Designing a nanobody against a Thiotrichaceae 4a-hydroxytetrahydrobiopterin dehydratase

This site on the Thiotrichaceae 4a-hydroxytetrahydrobiopterin dehydratase poses a mixed chemical problem. A helix carrying both acidic and basic side chains lies beside a strand and loops bearing aromatic and aliphatic groups. A binder has to cover the greasy surface without stranding the charges and backbone groups around it.

Target sequence: MSAENLDQAWKVSKRPANISRSFQFETYDALRQFLDDLADVSEKAGYYPNLNFTRTQVNVSIESDADELGSREYQFAEQTDALLTQQAA

Starting nanobody: QVQLVESGGGLVQAGASLRLSCAASGSGVNLPFSIMGWYRQAPGKQRELVAAILGLGGSTNYADSVKGRFTISRDRAKNMVYLQMNSLKPEDTAVYYCNFEGFGSRGEKESWGQGTQVTVSS

The predicted pose of the binder on its target:
């Protein structure tokens, strides 16, 4: 995975290397479900992103300890985006 | 199971400050994905969210009615969550409850404290 394959809604920053995306929800219950699903993704991956949230929005920030993001971070972003299709149910 | 004990409630005058504390204990208090928060319930009304704080990163969320007046914070070493309430108004009168929500397969358990009364007189 690379930055070129990343959904354009993810904002890419350098120094520090970071990608972030905000996810909007109509209700707090939908936001809670997103967090529940993301917790399972994080547990499987062994990686926990930084989160910032309101009642209807979650900002997910993925950082690396290294100077640059690698495939693990981009894969985590893809797995996070996949949760949006699960939310349609 | 996470157990929650609130403290710090009382009777105060409008415009005063009050600090609520919530002590958390038990298995699951340190789940990476968890939310601790404060809800309140006035007589005859539904329980409403006041403020919440994430276990990771410490991100916070506030009800519009308390933004700028209330601050949620935590002490991770002591497993404490605090609600600093400034510029209190009579409409802040309610029982305040501490809440814990764990997320993921291991963290779907929700816990509530017994509540602490906050009364704000004119």
């Amino acid at each position: 995975m690379s930055a070129e394959n990343l959904d354009q809604a993810w904002k890419v920053s350098k120094r520090p290397a970071n990608i972030s995306r905000s996810f909007q929800f109509e209700t707090y219950d939908a936001l809670r479900q997103f967090l529940d699903d993301l917790a399972d993704v994080s547990e499987k991956a062994g990686y926990y992103p930084n989160l910032n949230f309101t009642r209807t929005q979650v900002n997910v920030s993925i950082e690396s300890d290294a100077d640059e993001l690698g495939s693990r971070e981009y894969q985590f972003a893809e797995q996070t985006d996949a949760l949006l299709t699960q939310q349609a149910a | 199971q996470v157990q929650l004990v609130e403290s710090g409630g009382g009777l105060v005058q409008a415009g005063a400050s009050l600090r609520l504390s919530c002590a958390a204990s038990g298995s699951g208090v340190n789940l990476p994905f968890s939310i601790m928060g404060w809800y309140r319930q006035a007589p005859g009304k539904q329980r409403e969210l006041v403020a919440a704080i994430l276990g990771l990163g410490g991100s916070t969320n506030y009800a519009d009615s308390v933004k700028g007046r209330f601050t949620i914070s935590r002490d991770r070493a002591k497993n404490m969550v605090y609600l600093q309430m400034n510029s209190l108004k009579p409409e802040d009168t309610a029982v305040y409850y501490c809440n814990f929500e764990g997320f993921g397969s291991r963290g779907e358990k929700e816990s509530w404290g017994q509540g602490t009364q906050v009364t704000v007189s004119s």

Numbering runs sequentially along each chain and follows no antibody scheme. All structures and outcomes here come from computation, with none measured by experiment. Each mutant is made from the incumbent, the best nanobody so far, and compared with it.

The sequence containing F33H, I35M, L56F and S59E is predicted to bind the target more loosely. It has no reliable placement, so only the old contacts can be read. In CDR1, binder Phe33 lies against the target's Leu38, Ala39, Tyr48, Pro49 and Leu51, and binder Ile35 meets target Phe53. In CDR2, Leu56 touches target Tyr48 and Ser59 hydrogen-bonds to the backbone of target Phe53. Histidine may be too polar for that first patch, though any of the mutations could be responsible.

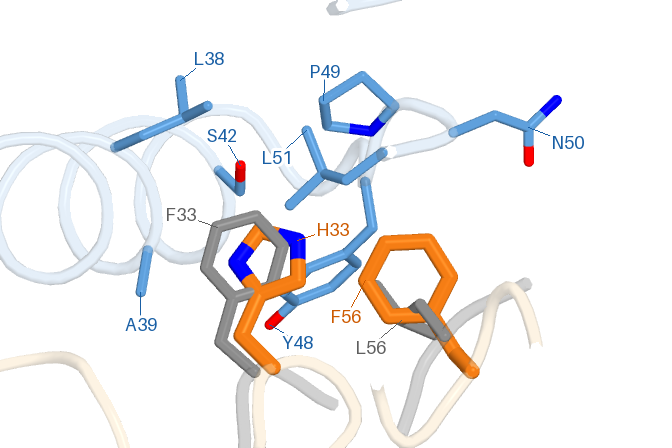
F33H and L56F near target Leu38, Tyr48 and Leu51, with old side chains gray, new ones orange and target residues blue. In every panel, a dashed line is a polar contact in that particular model; a bond that most other predictions lack is treated as absent in the text.

Introduced into this binder, N61D and G102A are a predicted improvement for binding. CDR2's Asn61 rests on target Phe53 and Thr54, whereas Asp61 meets Thr54 and Arg55 and hydrogen-bonds to the Arg55 backbone. An acid plausibly suits this basic neighbor. Binder Phe33, Leu49 and Ala52 also gain contact with target Ser42, Tyr28 and Phe53, respectively. CDR3 position 102 makes no consistent contact either way, but an indirect contribution is possible. Both mutations enter the incumbent.

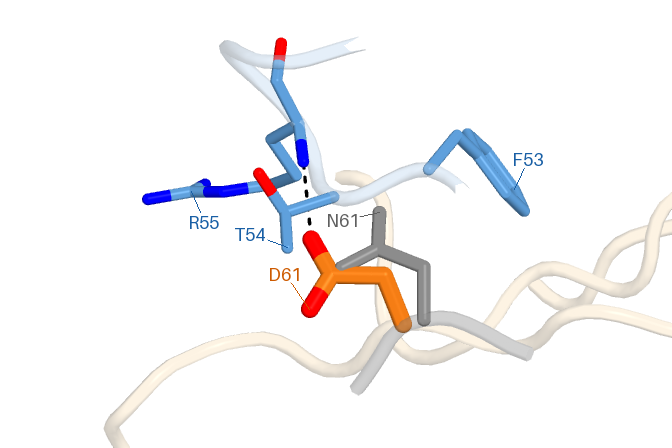
N61D beside target Phe53, Thr54 and Arg55.

Against the incumbent, F33H, T60N and G104Y likely lose heavily on binding, and the mutant cannot be placed with confidence. Binder Thr60 only grazes target Phe53, but CDR3's Gly104 bonds through its backbone to target Asp36. Tyrosine may crowd that close approach to the helix, compounding the loss of binder Phe33.

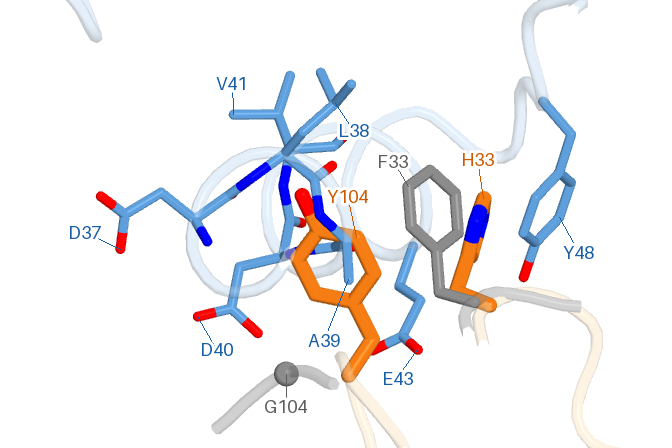
F33H and G104Y, overlaid on the earlier pose, near target Ala39, Asp40 and Tyr48.

Following P32E, S59D, D61N and G104F, the binder is expected to bind more weakly. It adopts a different pose, in which binder Asp59 takes over the bond to the target's Arg55 backbone and Asn61 moves to target Tyr28. Binder Glu32 lacks the proline's contact with target Tyr48, and Phe104 merely brushes that ring, giving up the bond to target Asp36. Arg55 again attracts an aspartate, apparently without repaying the losses.

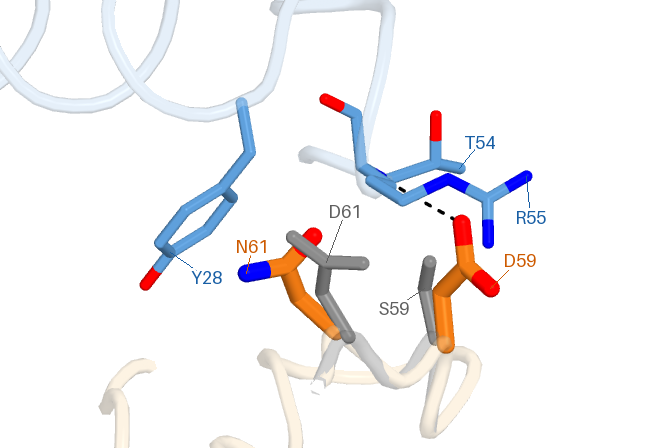
S59D and D61N near target Tyr28, Thr54 and Arg55, with the old binder overlaid on the new pose.

A52I, L56F and D61Q leave the nanobody a much weaker binder in the prediction, with no dependable pose. Glutamine removes the charge beside target Arg55, while the other mutations enlarge CDR2 side chains facing target Phe53, Tyr48 and Leu51. Lost attraction and crowding are both plausible.

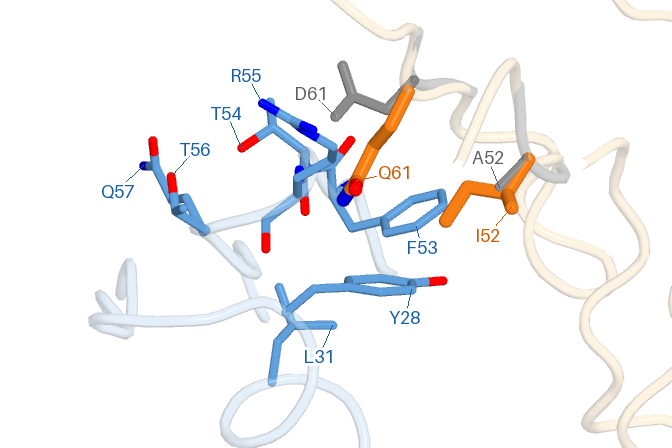
D61Q and A52I, overlaid on the earlier pose, near target Tyr28, Phe53 and Arg55.

A52I with S59H seems, in the model, to hurt binding. Binder Ile52 reaches target Tyr28 as well as Phe53, so isoleucine can fit. Binder His59, however, bonds to target Asn52 in place of the Phe53 backbone, and binder Leu56 loses target Leu51. The serine's bond to the strand may matter more than added hydrophobic contact.

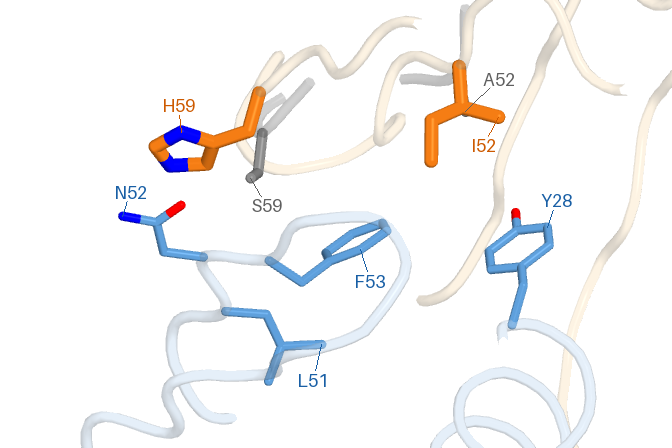
S59H and A52I beside target Tyr28, Asn52 and Phe53.

The sequence containing P32K, L56F, F103Y and S105P is predicted to bind far more loosely, and its placement is uncertain. In the incumbent's CDR3, Phe103 covers target Arg32, Leu35 and Asp36, while Ser105 bonds to target Asp40 through both backbone and side chain. Proline has neither an amide hydrogen nor a hydroxyl to offer, which is one possible cause among the mutations.

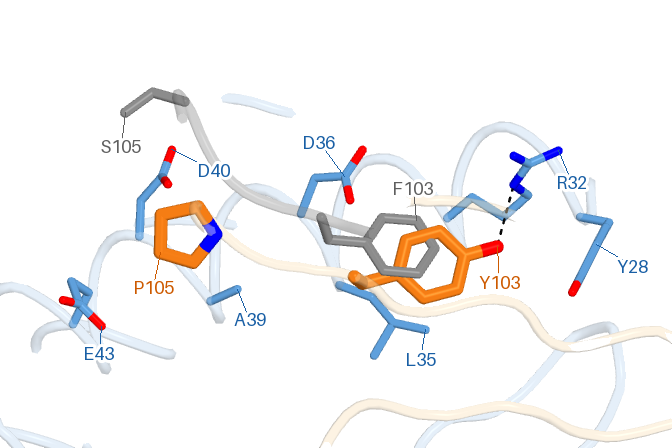
F103Y and S105P near target Arg32, Leu35, Asp36 and Asp40.

Introduced together, L56F, S59I and S105K are a large predicted setback for binding. Binder Phe56 only skims target Pro49 and Leu51, Ile59 loses the bond to the target strand, and Lys105 keeps the backbone bond to target Asp40 without the side-chain one. Binder Leu49, Ala52 and Leu54 also shed contacts. A new salt bridge from binder Arg106 to target Glu43 evidently cannot compensate.

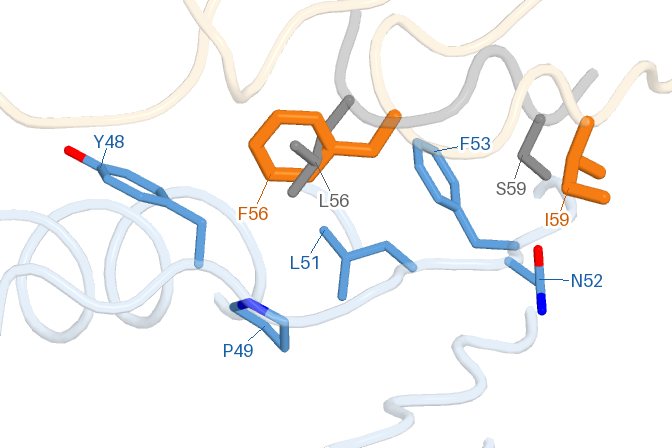
S59I and L56F near target Tyr48, Leu51, Asn52 and Phe53.

Against the incumbent, F33M, E101L and F103P likely lose by a wide margin on binding. Binder Met33 keeps most of the phenylalanine's partners. In CDR3, Leu101 still touches target Arg32 but cannot form the glutamate's salt bridge, and Pro103 hardly reaches the helix that the ring covered. The damage therefore probably lies mainly in CDR3.

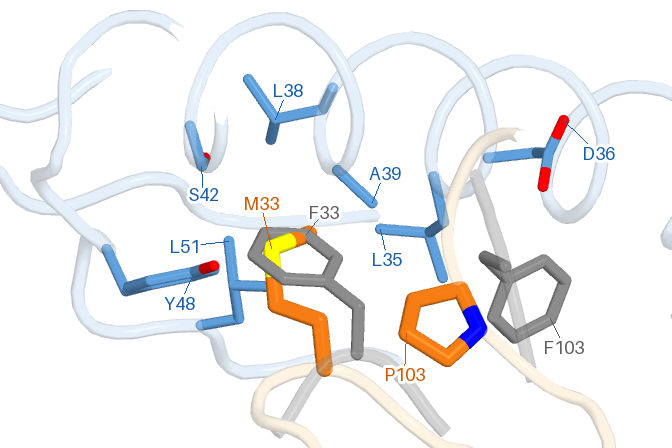
F33M and F103P near target Leu35, Asp36, Ala39 and Tyr48.

Following F33Y, S59L and F103L, the binder is expected to bind much more weakly, and no trustworthy pose emerges. The mutations add a hydroxyl at the target's Leu38 and Leu51 patch, remove the one that bonds to its strand, and shrink the cover over its Leu35. Their costs cannot be separated.

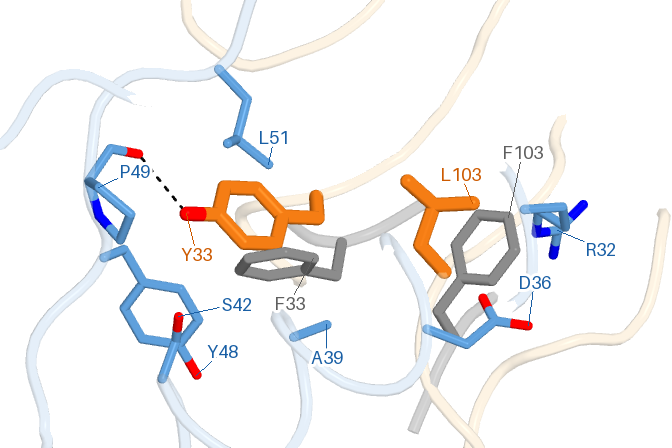
F33Y and F103L near target Arg32, Asp36, Tyr48 and Leu51.

P32D, F33G, L54D and F103W leave a far weaker predicted binder that cannot be placed reliably. Glycine strips the side chain from position 33, and aspartate replaces the CDR2 leucine lying on target Leu51 and Phe53. Both changes should suit a greasy surface poorly, so little can be inferred about the tryptophan.

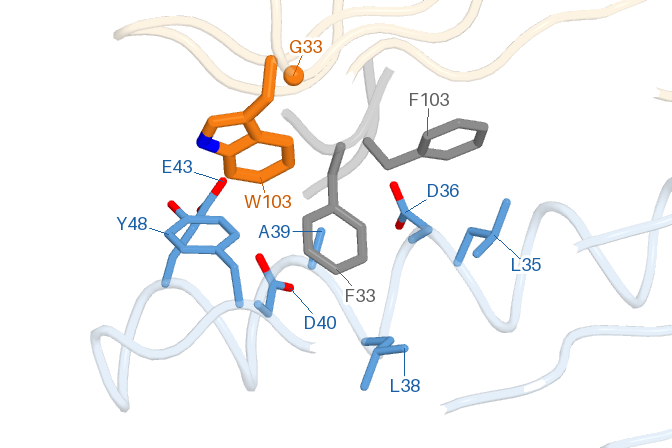
F103W and F33G, overlaid on the earlier pose, near target Leu35, Ala39 and Tyr48.

P32L, D61L and G104Q seem, computationally, to hurt binding badly, again leaving the pose unresolved. The mutant gives up the proline against target Tyr48, the acid beside target Arg55 and the glycine at target Asp36, so both ends of the interface may suffer.

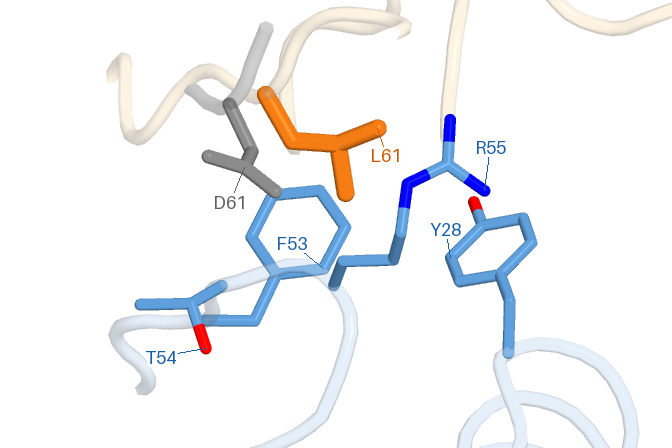
D61L near target Tyr28, Phe53, Thr54 and Arg55.

The sequence containing L54Y, L56Y, D61I and E110K is predicted to bind more loosely. Binder Tyr54 keeps the leucine's partners, but Tyr56 makes no lasting contact. Binder Ile61 spreads across target Tyr28, Phe53, Thr54 and Arg55 without the backbone bond. In CDR3, Lys110 replaces a salt bridge to target Arg32 with a nearby like charge. Broader packing apparently cannot offset these losses.

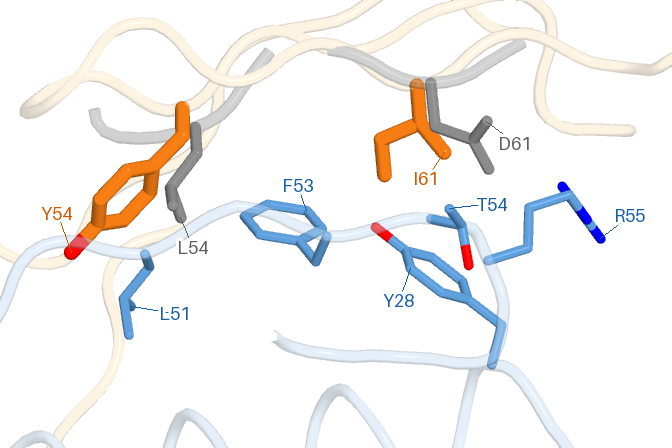
D61I and L54Y near target Tyr28, Leu51, Phe53 and Arg55.

Introduced into this binder, S59Q, D61G and E110Y are a severe predicted setback for binding. With no credible pose the cause is open, but each removes a residue making a polar link, to the target's Phe53 backbone, Arg55 backbone and Arg32 side chain, respectively.

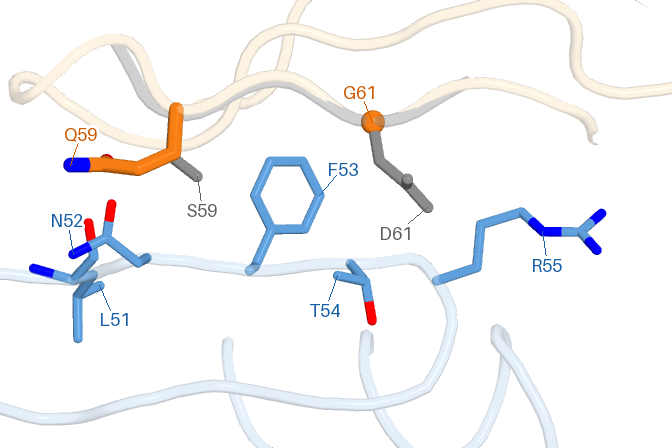
S59Q and D61G, overlaid on the earlier pose, near target Asn52, Phe53 and Arg55.

Against the incumbent, F33I, S34V, G57N and R106S likely win on binding. Binder Ile33 keeps target Ala39, Tyr48 and Leu51 while releasing Leu38 and Ser42, so a ring is not essential here. In CDR2, Asn57 hydrogen-bonds to target Asn50 and the Leu51 backbone, where glycine made no regular contact. Binder Val34 stays clear of the target, Ser106 grazes target Glu43 as the arginine did, and binder Leu49 loses target Tyr28. The new bonds are a plausible source of the gain, though nothing isolates them. All four mutations carry forward.

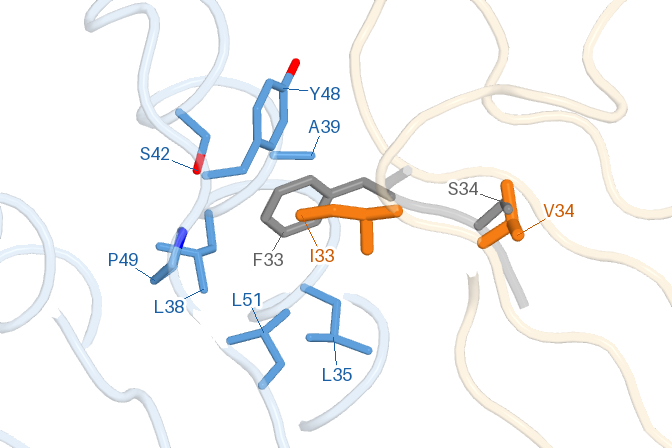
F33I and S34V near target Ala39, Tyr48 and Leu51.

Following L31H, L56R and E108G, the binder is expected to bind more strongly. Binder Leu56 has no stable contact in this incumbent, whereas Arg56 lies against target Tyr48, a ring that suits arginine's flat, charged end. Gly108 removes a CDR3 acid close to target Asp36, presumably easing repulsion, and CDR1 position 31 stays out of contact. Binder Leu49 regains target Tyr28 and makes a backbone bond to target Arg55, while binder Asp61 adds target Phe53. The mutant becomes the incumbent.

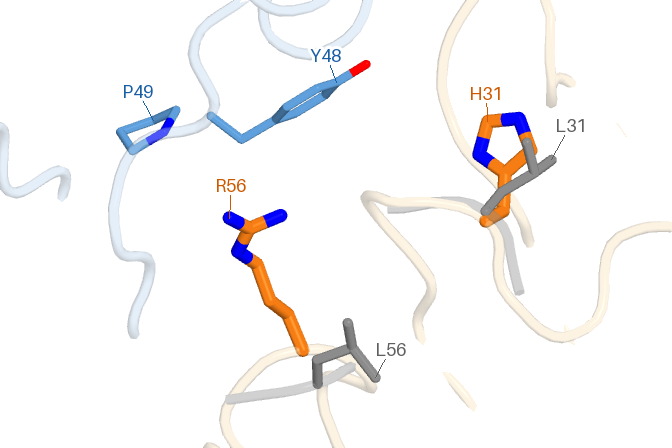
L56R and L31H, with target Tyr48 and Pro49.

S59M, T60W, F103I and S106Y leave a much weaker predicted binder whose placement is unreliable. The mutant forfeits binder Ser59 at the target strand, Phe103 on the helix, and Ser106, which by now hydrogen-bonds to target Glu43. These losses, or tryptophan's bulk, could explain the result.

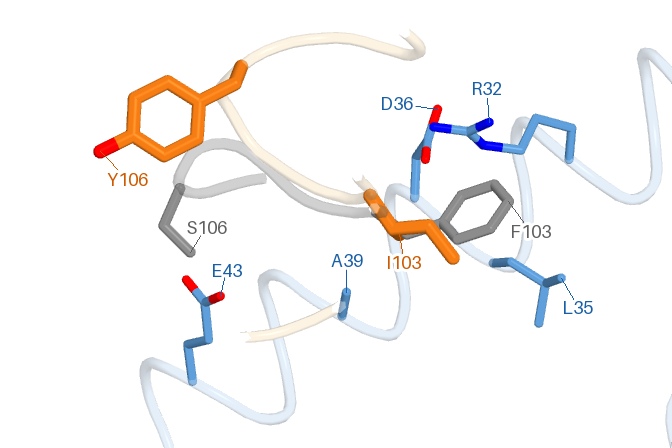
F103I and S106Y near target Arg32, Leu35, Asp36 and Glu43.

I53P, G104N, S105N and S106D seem, in the model, to hurt binding greatly. The pose shifts, bringing CDR2's Pro53 onto target Tyr28, Thr54 and Arg55 while binder Leu49 and Ala52 lose their contacts. Binder Asn104 only brushes the helix, Asn105 bonds to target Asp36 and Glu43 instead of Asp40, and Asp106 puts an acid near target Asp36. The replacement bonds apparently do not make up for the original fit.

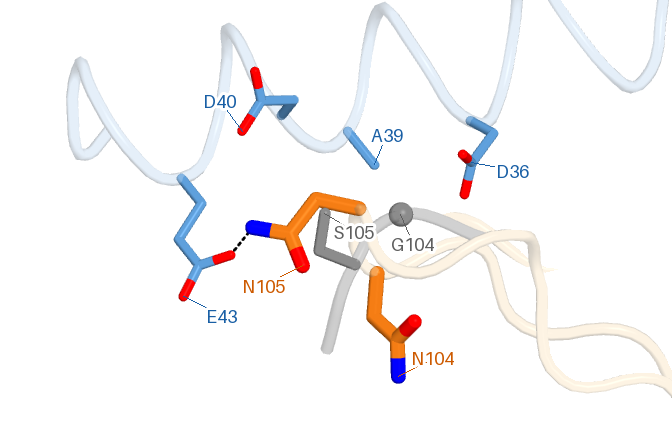
S105N and G104N near target Asp36, Ala39, Asp40 and Glu43.

The best design overall carries L31H, F33I, S34V, L56R, G57N, N61D, G102A, R106S and E108G. It is predicted to bind far better than the start, with a confidently modelled interface in which binder Asp61 also forms a salt bridge with target Arg55.

Final nanobody: QVQLVESGGGLVQAGASLRLSCAASGSGVNHPIVIMGWYRQAPGKQRELVAAILGRNGSTDYADSVKGRFTISRDRAKNMVYLQMNSLKPEDTAVYYCNFEAFGSSGGKESWGQGTQVTVSS

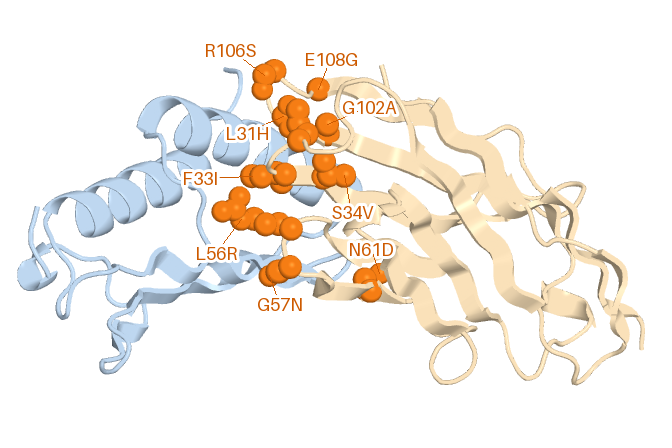
The final complex, with the target pale blue, the binder pale orange and side chains that differ from the start shown as orange spheres.

Although mutations always came in groups, the predictions favor a consistent pattern. The target's Ala39, Tyr48, Leu51 and Phe53 take nonpolar cover from binder Pro32, Ile33, Ile35, Ala52 and Leu54, with Arg56 alongside Tyr48. The target's strand and following loop favor polar partners, namely binder Asn57 and Ser59 for the strand backbone and Asp61 for Arg55. On the helix, the predictions favor binder Glu101 and Glu110 for target Arg32, Phe103 over target Leu35, and small residues, Gly104, Ser105 and Ser106, bonding to target Asp36, Asp40 and Glu43. They disfavor mutants that enlarge binder Ser59 or Gly104, replace Phe103 or Asp61, or put an aromatic at position 56, and they caution against acids near target Asp36 or a positive charge facing target Arg32.